A binder for this site on the SsgA family sporulation/cell division regulator from Streptomyces had to satisfy several kinds of chemistry at once. The target's strands displayed a tryptophan and valines alongside a glutamate and an arginine, while the neighbouring loops offered backbone groups for hydrogen bonding. The problem was to cover the nonpolar surface without leaving the polar groups short of partners. All structures and binding outcomes described here were computed from models, not measured.

The target sequence was: MPPVVEQSTKACLITDGPDHKTVPVTLRYDSSDPLAMRIVFPPEVSLDSDEVIWAFARDLLESGLREPSGDGDVHVWPSGRAQAVLEFRSPDGVAVVQFDSAPLRRFLRSSYDMVPAGEEQQEMQVEQGLGRLLNASGSGTALPPGS

The starting design, an 86-residue minibinder, was: GRLAVYLYEEKDGQPVLLNARVFSSPEAREAMRRLGEELRAEFPGLRERLRFRSDPDSPFESYFFNLSGLSEEEKEEILRRFRAVR

The predicted pose of the binder on its target:
Amino acid sequence: MPPVVEQSTKACLITDGPDHKTVPVTLRYDSSDPLAMRIVFPPEVSLDSDEVIWAFARDLLESGLREPSGDGDVHVWPSGRAQAVLEFRSPDGVAVVQFDSAPLRRFLRSSYDMVPAGEEQQEMQVEQGLGRLLNASGSGTALPPGS
Amino acid sequence: GRLAVYLYEEKDGQPVLLNARVFSSPEAREAMRRLGEELRAEFPGLRERLRFRSDPDSPFESYFFNLSGLSEEEKEEILRRFRAVR
């Protein structure tokens, strides 16, 4: 199995109502898909009782912690020194989530300890070769989030 | 359609989110648009910016309201009215 790091953290989910909801989410980085970050929302927050996974570029998260970033389905921007806001858009709507920045920076550091910036293409070559040997299922690259 | 509205202020050169809501029903979106018009008229220091507008056939809009130029009392009133939109 290729190395994976995961970190649980709290996210403040902006809901359709006036009150917001703090939920535990899992941050995930899989070295077999080294350009991407994933946020896994638990089934309790899904209407379908399924996990919801948002995948987006690792470097988008890094840049979004410094300044408003993104021009596709995912936008990231800092809120003060201590928080960040992530907006995920789809044809069916938008999800807005707020995180404390420190856990996100720590997770980015862990991901870069595993696969340094600028070495993602070398890692993809290694992981693809290992995947063929182990017959492991392929991991997608960062693309617009699925439903 | 969807309407996302973000209320923020700037501290130390950084935006700080004060509140945000996503309005989905046509009635709630219209109520929020009317509130926006009222707030612009009542609070000249309020800055509003369209952040994003999607394809006309599947509309999603997001707006930012910058409250930095307002007193704390004005901010509290705007936040109170914002939370009350149904």

The first variant changed Phe52 to Asn, in a binder loop where the phenyl ring had rested against the target's Arg89. It was predicted to be the stronger binder and became the running best. Asn52 kept the contact with Arg89 and added a hydrogen bond, and the binder's Ser62 gained one to the target's Glu87. An amide can accept a hydrogen bond from arginine, which may have favoured it here.

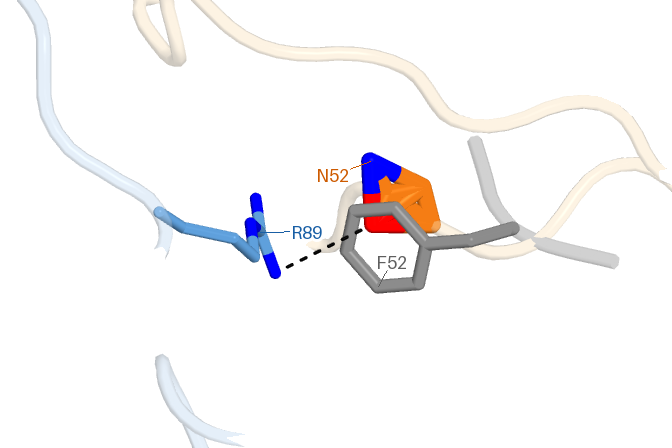
Phe52 to Asn beside target Arg89, with the old side chain in gray, the new one in orange and target residues in blue. Throughout, dashed lines are the polar contacts of just the one model drawn; the discussion ignores those that don't recur across predictions.

Ala20 to Pro altered the binder's second strand, where the alanine backbone had hydrogen-bonded to the target's His20. The modelled interface bound far worse, and the swap was dropped. No reliable pose emerged. Proline lacks a backbone NH and restricts the chain's geometry, so it probably disrupted this strand's fit.

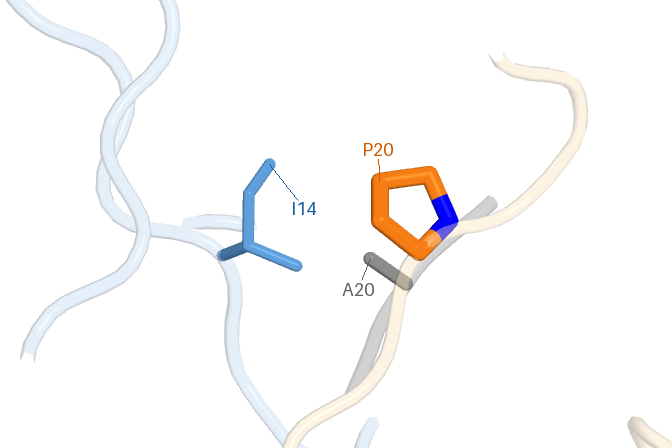
Ala20 to Pro, shown with target Ile14.

Gln14 to Arg, in the same strand, replaced a residue that hydrogen-bonded to the backbone of the target's Arg66 and lay against its Pro78. The predicted grip was about as tight as before, and Gln14 stayed. Arg14 sat near the like-charged target Arg81, while the binder's Val22 gained contact with target Val96, possibly offsetting that cost.

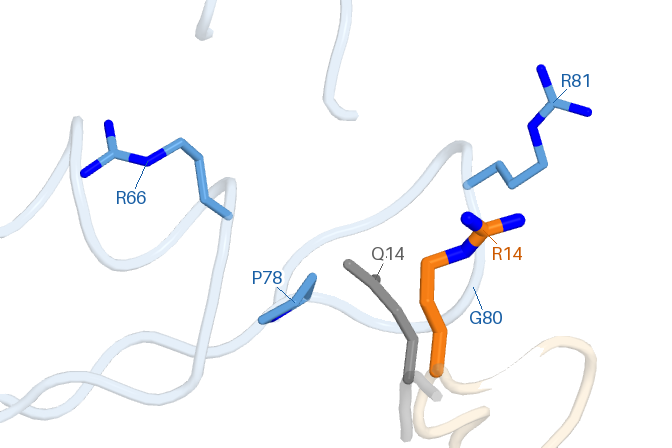
Gln14 to Arg, shown with target Arg66, Pro78, Gly80 and Arg81.

Ala4 to Met lengthened a side chain in the binder's first strand that had only grazed the target's Val96. With this swap in place, the binder was predicted to hold the target more tightly, and it was carried forward. Met4 reached target Arg89 and Val94, and the binder's Arg2 also settled against Val94. The flexible, nonpolar chain presumably filled space that alanine had left open.

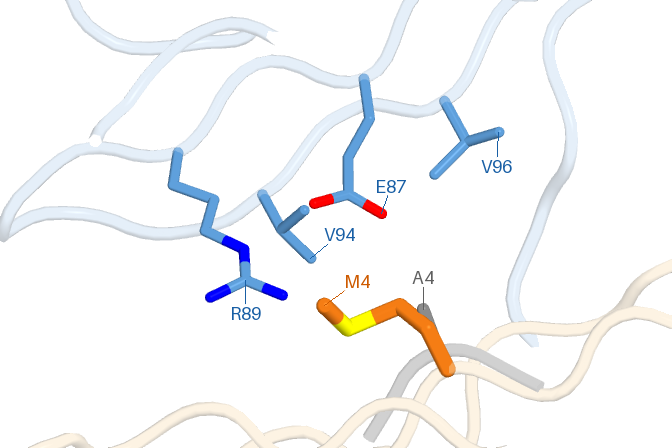
Ala4 to Met, shown with target Glu87, Arg89, Val94 and Val96.

Val16 to Ala and Arg21 to Tyr were made together in the second strand. Val16 had brushed the target's Ser79 and Gly80, and Arg21 the target loop from Ile14 to Pro18. When both entered the running best, predicted binding declined sharply, and neither was kept. The model gave no dependable pose, and the loss could not be assigned to either swap.

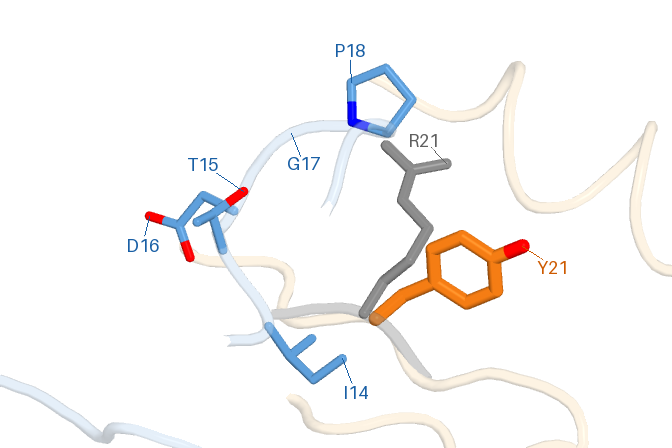
Arg21 to Tyr, shown with the target loop from Ile14 to Pro18.

Arg2 to His changed a first-strand residue that lay against the target's Val94. This variant was computed to be the stronger binder and became the running best. His2 touched both Val94 and the adjacent Gly93. A compact, largely neutral ring may have suited this uncharged patch better than a long cation.

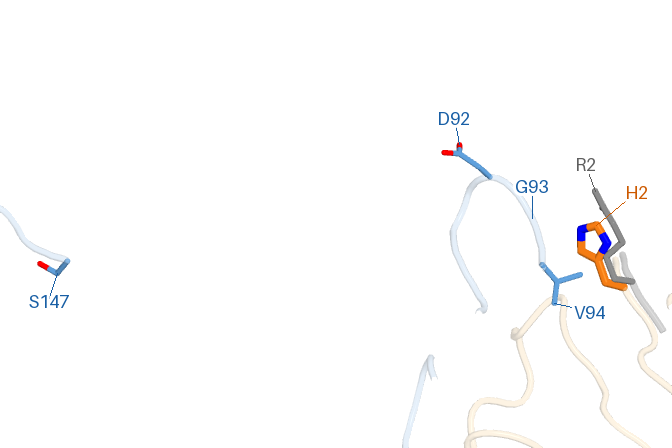
Arg2 to His, shown with target Asp92, Gly93 and Val94.

Gln14 to Arg was then tried with Met4 and His2 present, the glutamine now only skimming the target's Arg66, Pro78 and Gly80. The interface was predicted to bind far worse, and the swap was discarded. The pose shifted, leaving Arg14 in faint contact with target Ala117, Gly118 and Glu120. The binder's Ser62 lost its hydrogen bonds to target Glu87 and Arg89, and its Arg51 left target His75. Since the same swap had earlier been neutral, its effect apparently depended on the rest of the design.

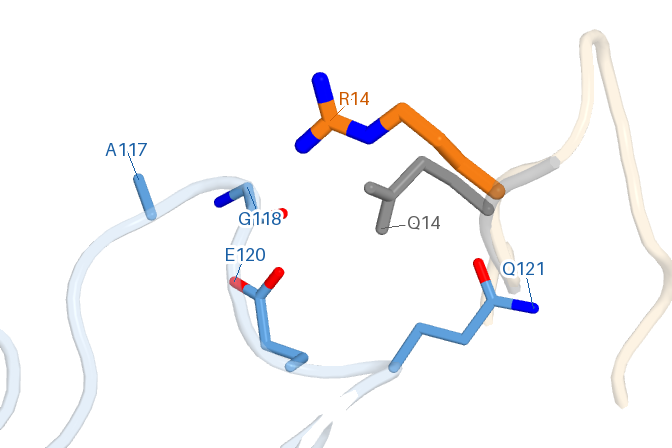
Gln14 to Arg near target Ala117, Gly118, Glu120 and Gln121, with the old binder laid onto the new pose.

Asn52 to Phe restored the original loop residue, at a stage when the asparagine touched the target's Arg89 only lightly. The modelled grip was looser, so Asn52 remained. Phe52 found no lasting contact, and the binder's Arg51 slipped off target His75. Both comparisons thus favoured asparagine, although a hydrogen bond to Arg89 could not be the whole reason, being absent by this stage.

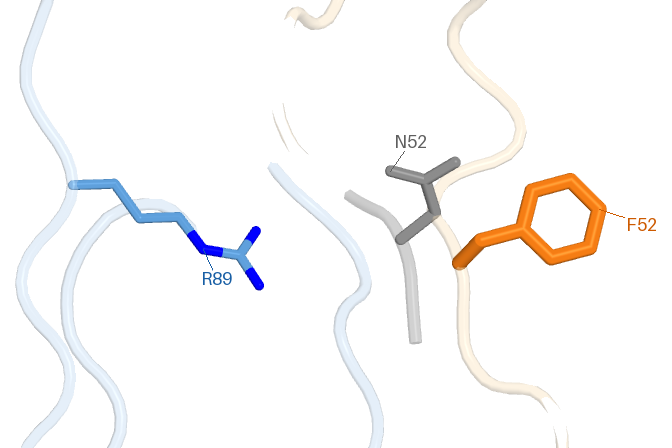
Asn52 to Phe, shown with target Arg89.

Ser62 to Glu replaced a hydroxyl in the binder's fourth strand that hydrogen-bonded to the target's Glu87 and Arg89. With glutamate there, the binder was expected to hold the target far more loosely, and serine was retained. Glu62 formed a salt bridge with Arg89 but lay close to Glu87. Repulsion between the carboxylates probably outweighed that gain, whereas a small hydroxyl could serve both charges.

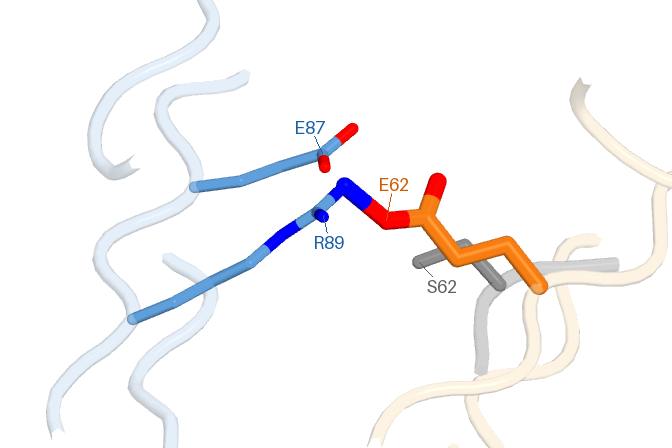
Ser62 to Glu, shown with target Glu87 and Arg89.

Gln14 to Asn shortened the binder side chain that lightly touched the target's Arg66, Pro78 and Gly80. Predicted binding declined, and the running best was unchanged. Asn14 grazed only Gly80. Lost reach may have contributed, but the longer arginine had not helped either, and such faint contacts did not fully explain the preference for glutamine.

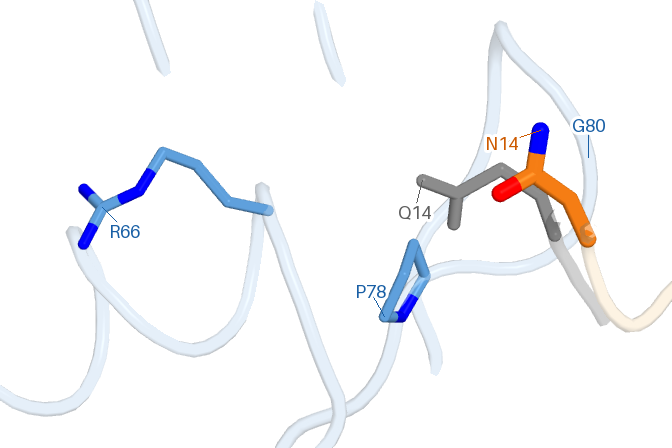
Gln14 to Asn, shown with target Arg66, Pro78 and Gly80.

Glu61 to Leu changed a fourth-strand binder residue with no persistent target contact. The variant was predicted to be neither clearly stronger nor weaker, and it was not carried forward. Leu61 made only glancing contact with target Arg89, suggesting that this position lay largely outside the interface.

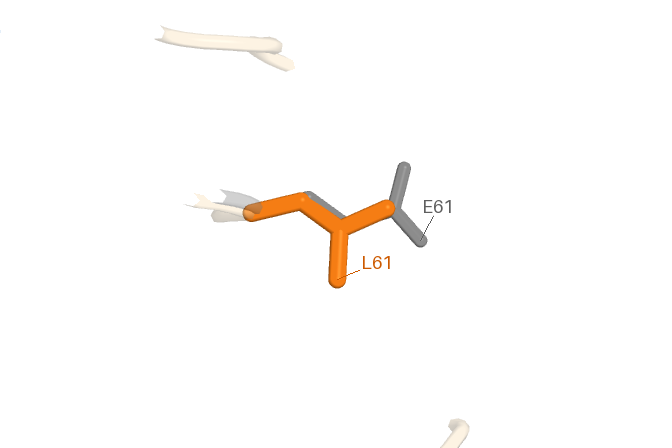
Glu61 to Leu, with no target residue close enough to be drawn.

Arg21 to Gly and Phe64 to Tyr came as a pair. Arg21 had brushed the target's Ile14, Gly17 and Pro18, while Phe64, in the fourth strand, lay against its Trp77. The modelled interface bound better, and both swaps entered the running best. Tyr64 stayed on Trp77, Gly21 just touched Ile14, and the binder's terminal Arg86 now rested on target Gly17 and hydrogen-bonded to its backbone. Removing Arg21 may have made room for Arg86, but neither swap was tested alone.

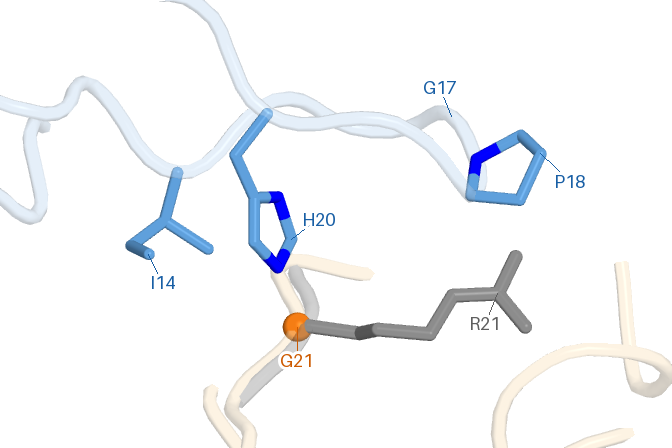
Arg21 to Gly, shown with target Ile14, Gly17, Pro18 and His20.

Arg51 to Glu was combined with Arg83 to Phe. Arg51, in the binder's third strand, had lain against target His75 and formed a salt bridge with Glu87, despite the nearby positive Arg89. Arg83, in its second helix, had skimmed target Pro18 and Asp19. The predicted grip was far looser, and both swaps were dropped. Phe83 settled on target Gly17 and Pro18, but Glu51 made no stable contact, and the binder's Ser62 and Tyr64 lost their hold on target Glu87 and Trp77, respectively. Charge reversal near Glu87 was a plausible cause, though it was not isolated.

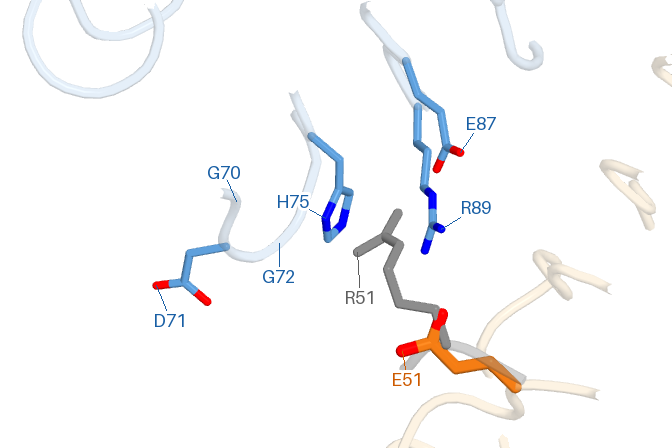
Arg51 to Glu, shown with target Asp71, His75, Glu87 and Arg89.

Phe60 to Gln removed a fourth-strand ring that covered the target's Arg89, Ser90 and Val94. With this swap, the binder was predicted to hold the target more loosely, and Phe60 was kept. Gln60 still touched Val94 and hydrogen-bonded to the Ser90 backbone, and the binder's Arg53 gained a salt bridge with target Asp73. However, binder Tyr64 left target Trp77, and binder Arg86 left target Gly17. The new polar contacts apparently could not replace the ring's broad packing.

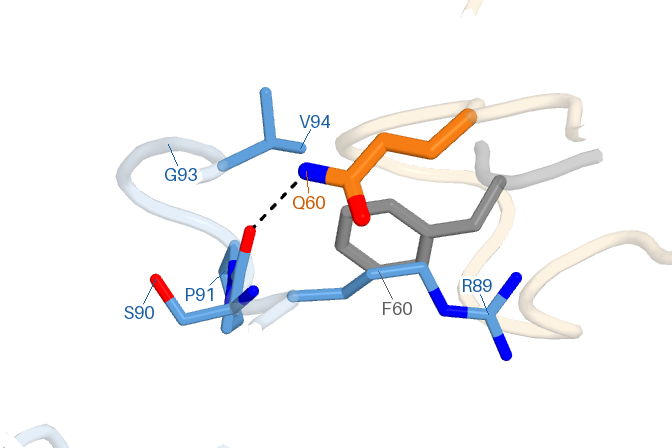
Phe60 to Gln, shown with target Arg89, Ser90 and Val94.

Asp12 to Gly and Asn19 to Gly removed two binder side chains. Asp12, in a loop, had grazed the target's Arg81, and Asn19, in the second strand, had hydrogen-bonded to its His20. Computed binding fell steeply, and the pair was set aside. Neither glycine held a contact, and the binder's Ala20 also lost its backbone bond to His20, although its Val22 gained one to target Gly17. Lost anchoring and added flexibility may both have mattered, but the two swaps could not be separated.

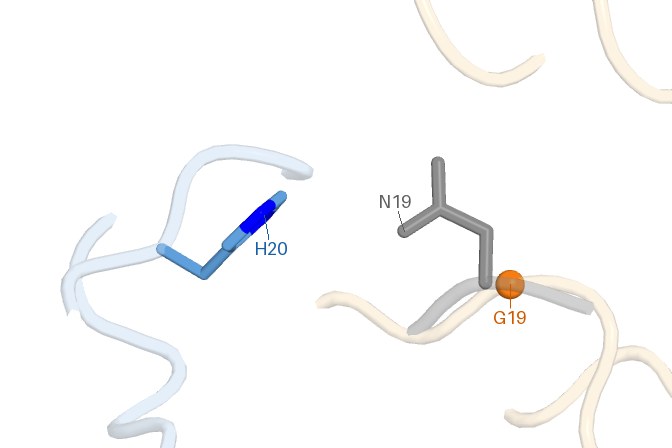
Asn19 to Gly, shown with target His20.

Phe60 to Glu put a charge in place of the binder's ring over target Arg89, Ser90 and Val94. This variant was predicted to be much the weaker binder and was not kept. Glu60 touched only Val94 and formed no salt bridge with Arg89, while binder Ser62 and Tyr64 parted from target Glu87 and Trp77, respectively. As with glutamine, lost packing was the likely cause, perhaps worsened by placing a carboxylate against valine.

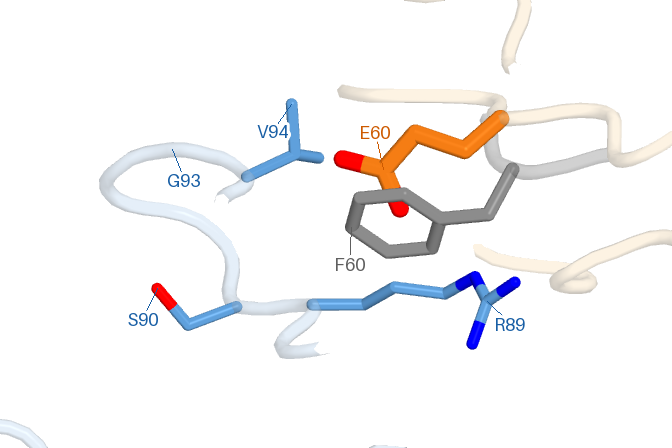
Phe60 to Glu, shown with target Arg89, Ser90, Gly93 and Val94.

Tyr64 to Ile exchanged the binder's ring on target Trp77 for a branched aliphatic side chain. The interface was predicted to bind far worse, and Tyr64 stayed. Ile64 made no sustained contact, and the binder also lost its Arg51 contact with target His75 and its Ser62 bond to target Glu87. Phenylalanine and tyrosine had both reached Trp77, suggesting that an aromatic ring's reach and flat face mattered more than hydrophobicity alone.

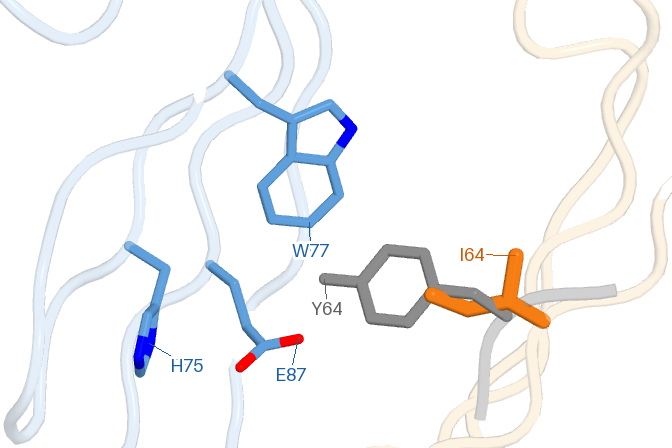
Tyr64 to Ile, shown with target His75, Trp77 and Glu87.

The best design overall therefore carried Arg2 to His, Ala4 to Met, Arg21 to Gly, Phe52 to Asn and Phe64 to Tyr. It was predicted to bind far better than the starting design, with a confidently modelled interface.

Its sequence was: GHLMVYLYEEKDGQPVLLNAGVFSSPEAREAMRRLGEELRAEFPGLRERLRNRSDPDSPFESYYFNLSGLSEEEKEEILRRFRAVR

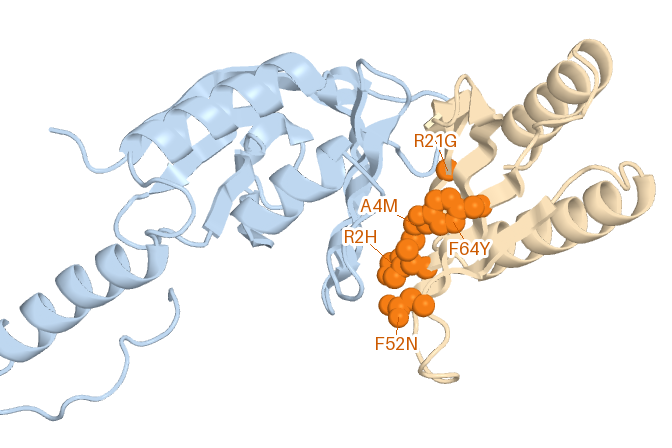
The final complex, with the target in pale blue, the binder in pale orange and the side chains that differ from the start as orange spheres.

The predictions favoured a binder that covered the target's nonpolar patches with large side chains. Target Trp77 was met by an aromatic ring at binder position 64, together with Tyr6, Pro15 and Leu17, and target Val94 by the binder's His2, Met4 and Phe60. The target's Glu87 and Arg89 were best served by a small hydroxyl at binder position 62, with Arg51 and Tyr6 also engaging Glu87 and asparagine preferred at 52. Along the binder's second strand, the favoured arrangement kept Gln14, backbone hydrogen bonds to target Ser79, Gly80 and His20, and the Asn19 bond to His20. Glycine at 21, favoured only in company with Tyr64, coincided with the binder's Arg86 reaching the target loop around Gly17.

The models argued against proline at binder position 20, glutamine or glutamate at 60, isoleucine at 64, and an acidic side chain at 62 or, less certainly, 51. A new hydrogen bond or salt bridge did not improve predicted binding when it came at the cost of aromatic packing or brought like charges together.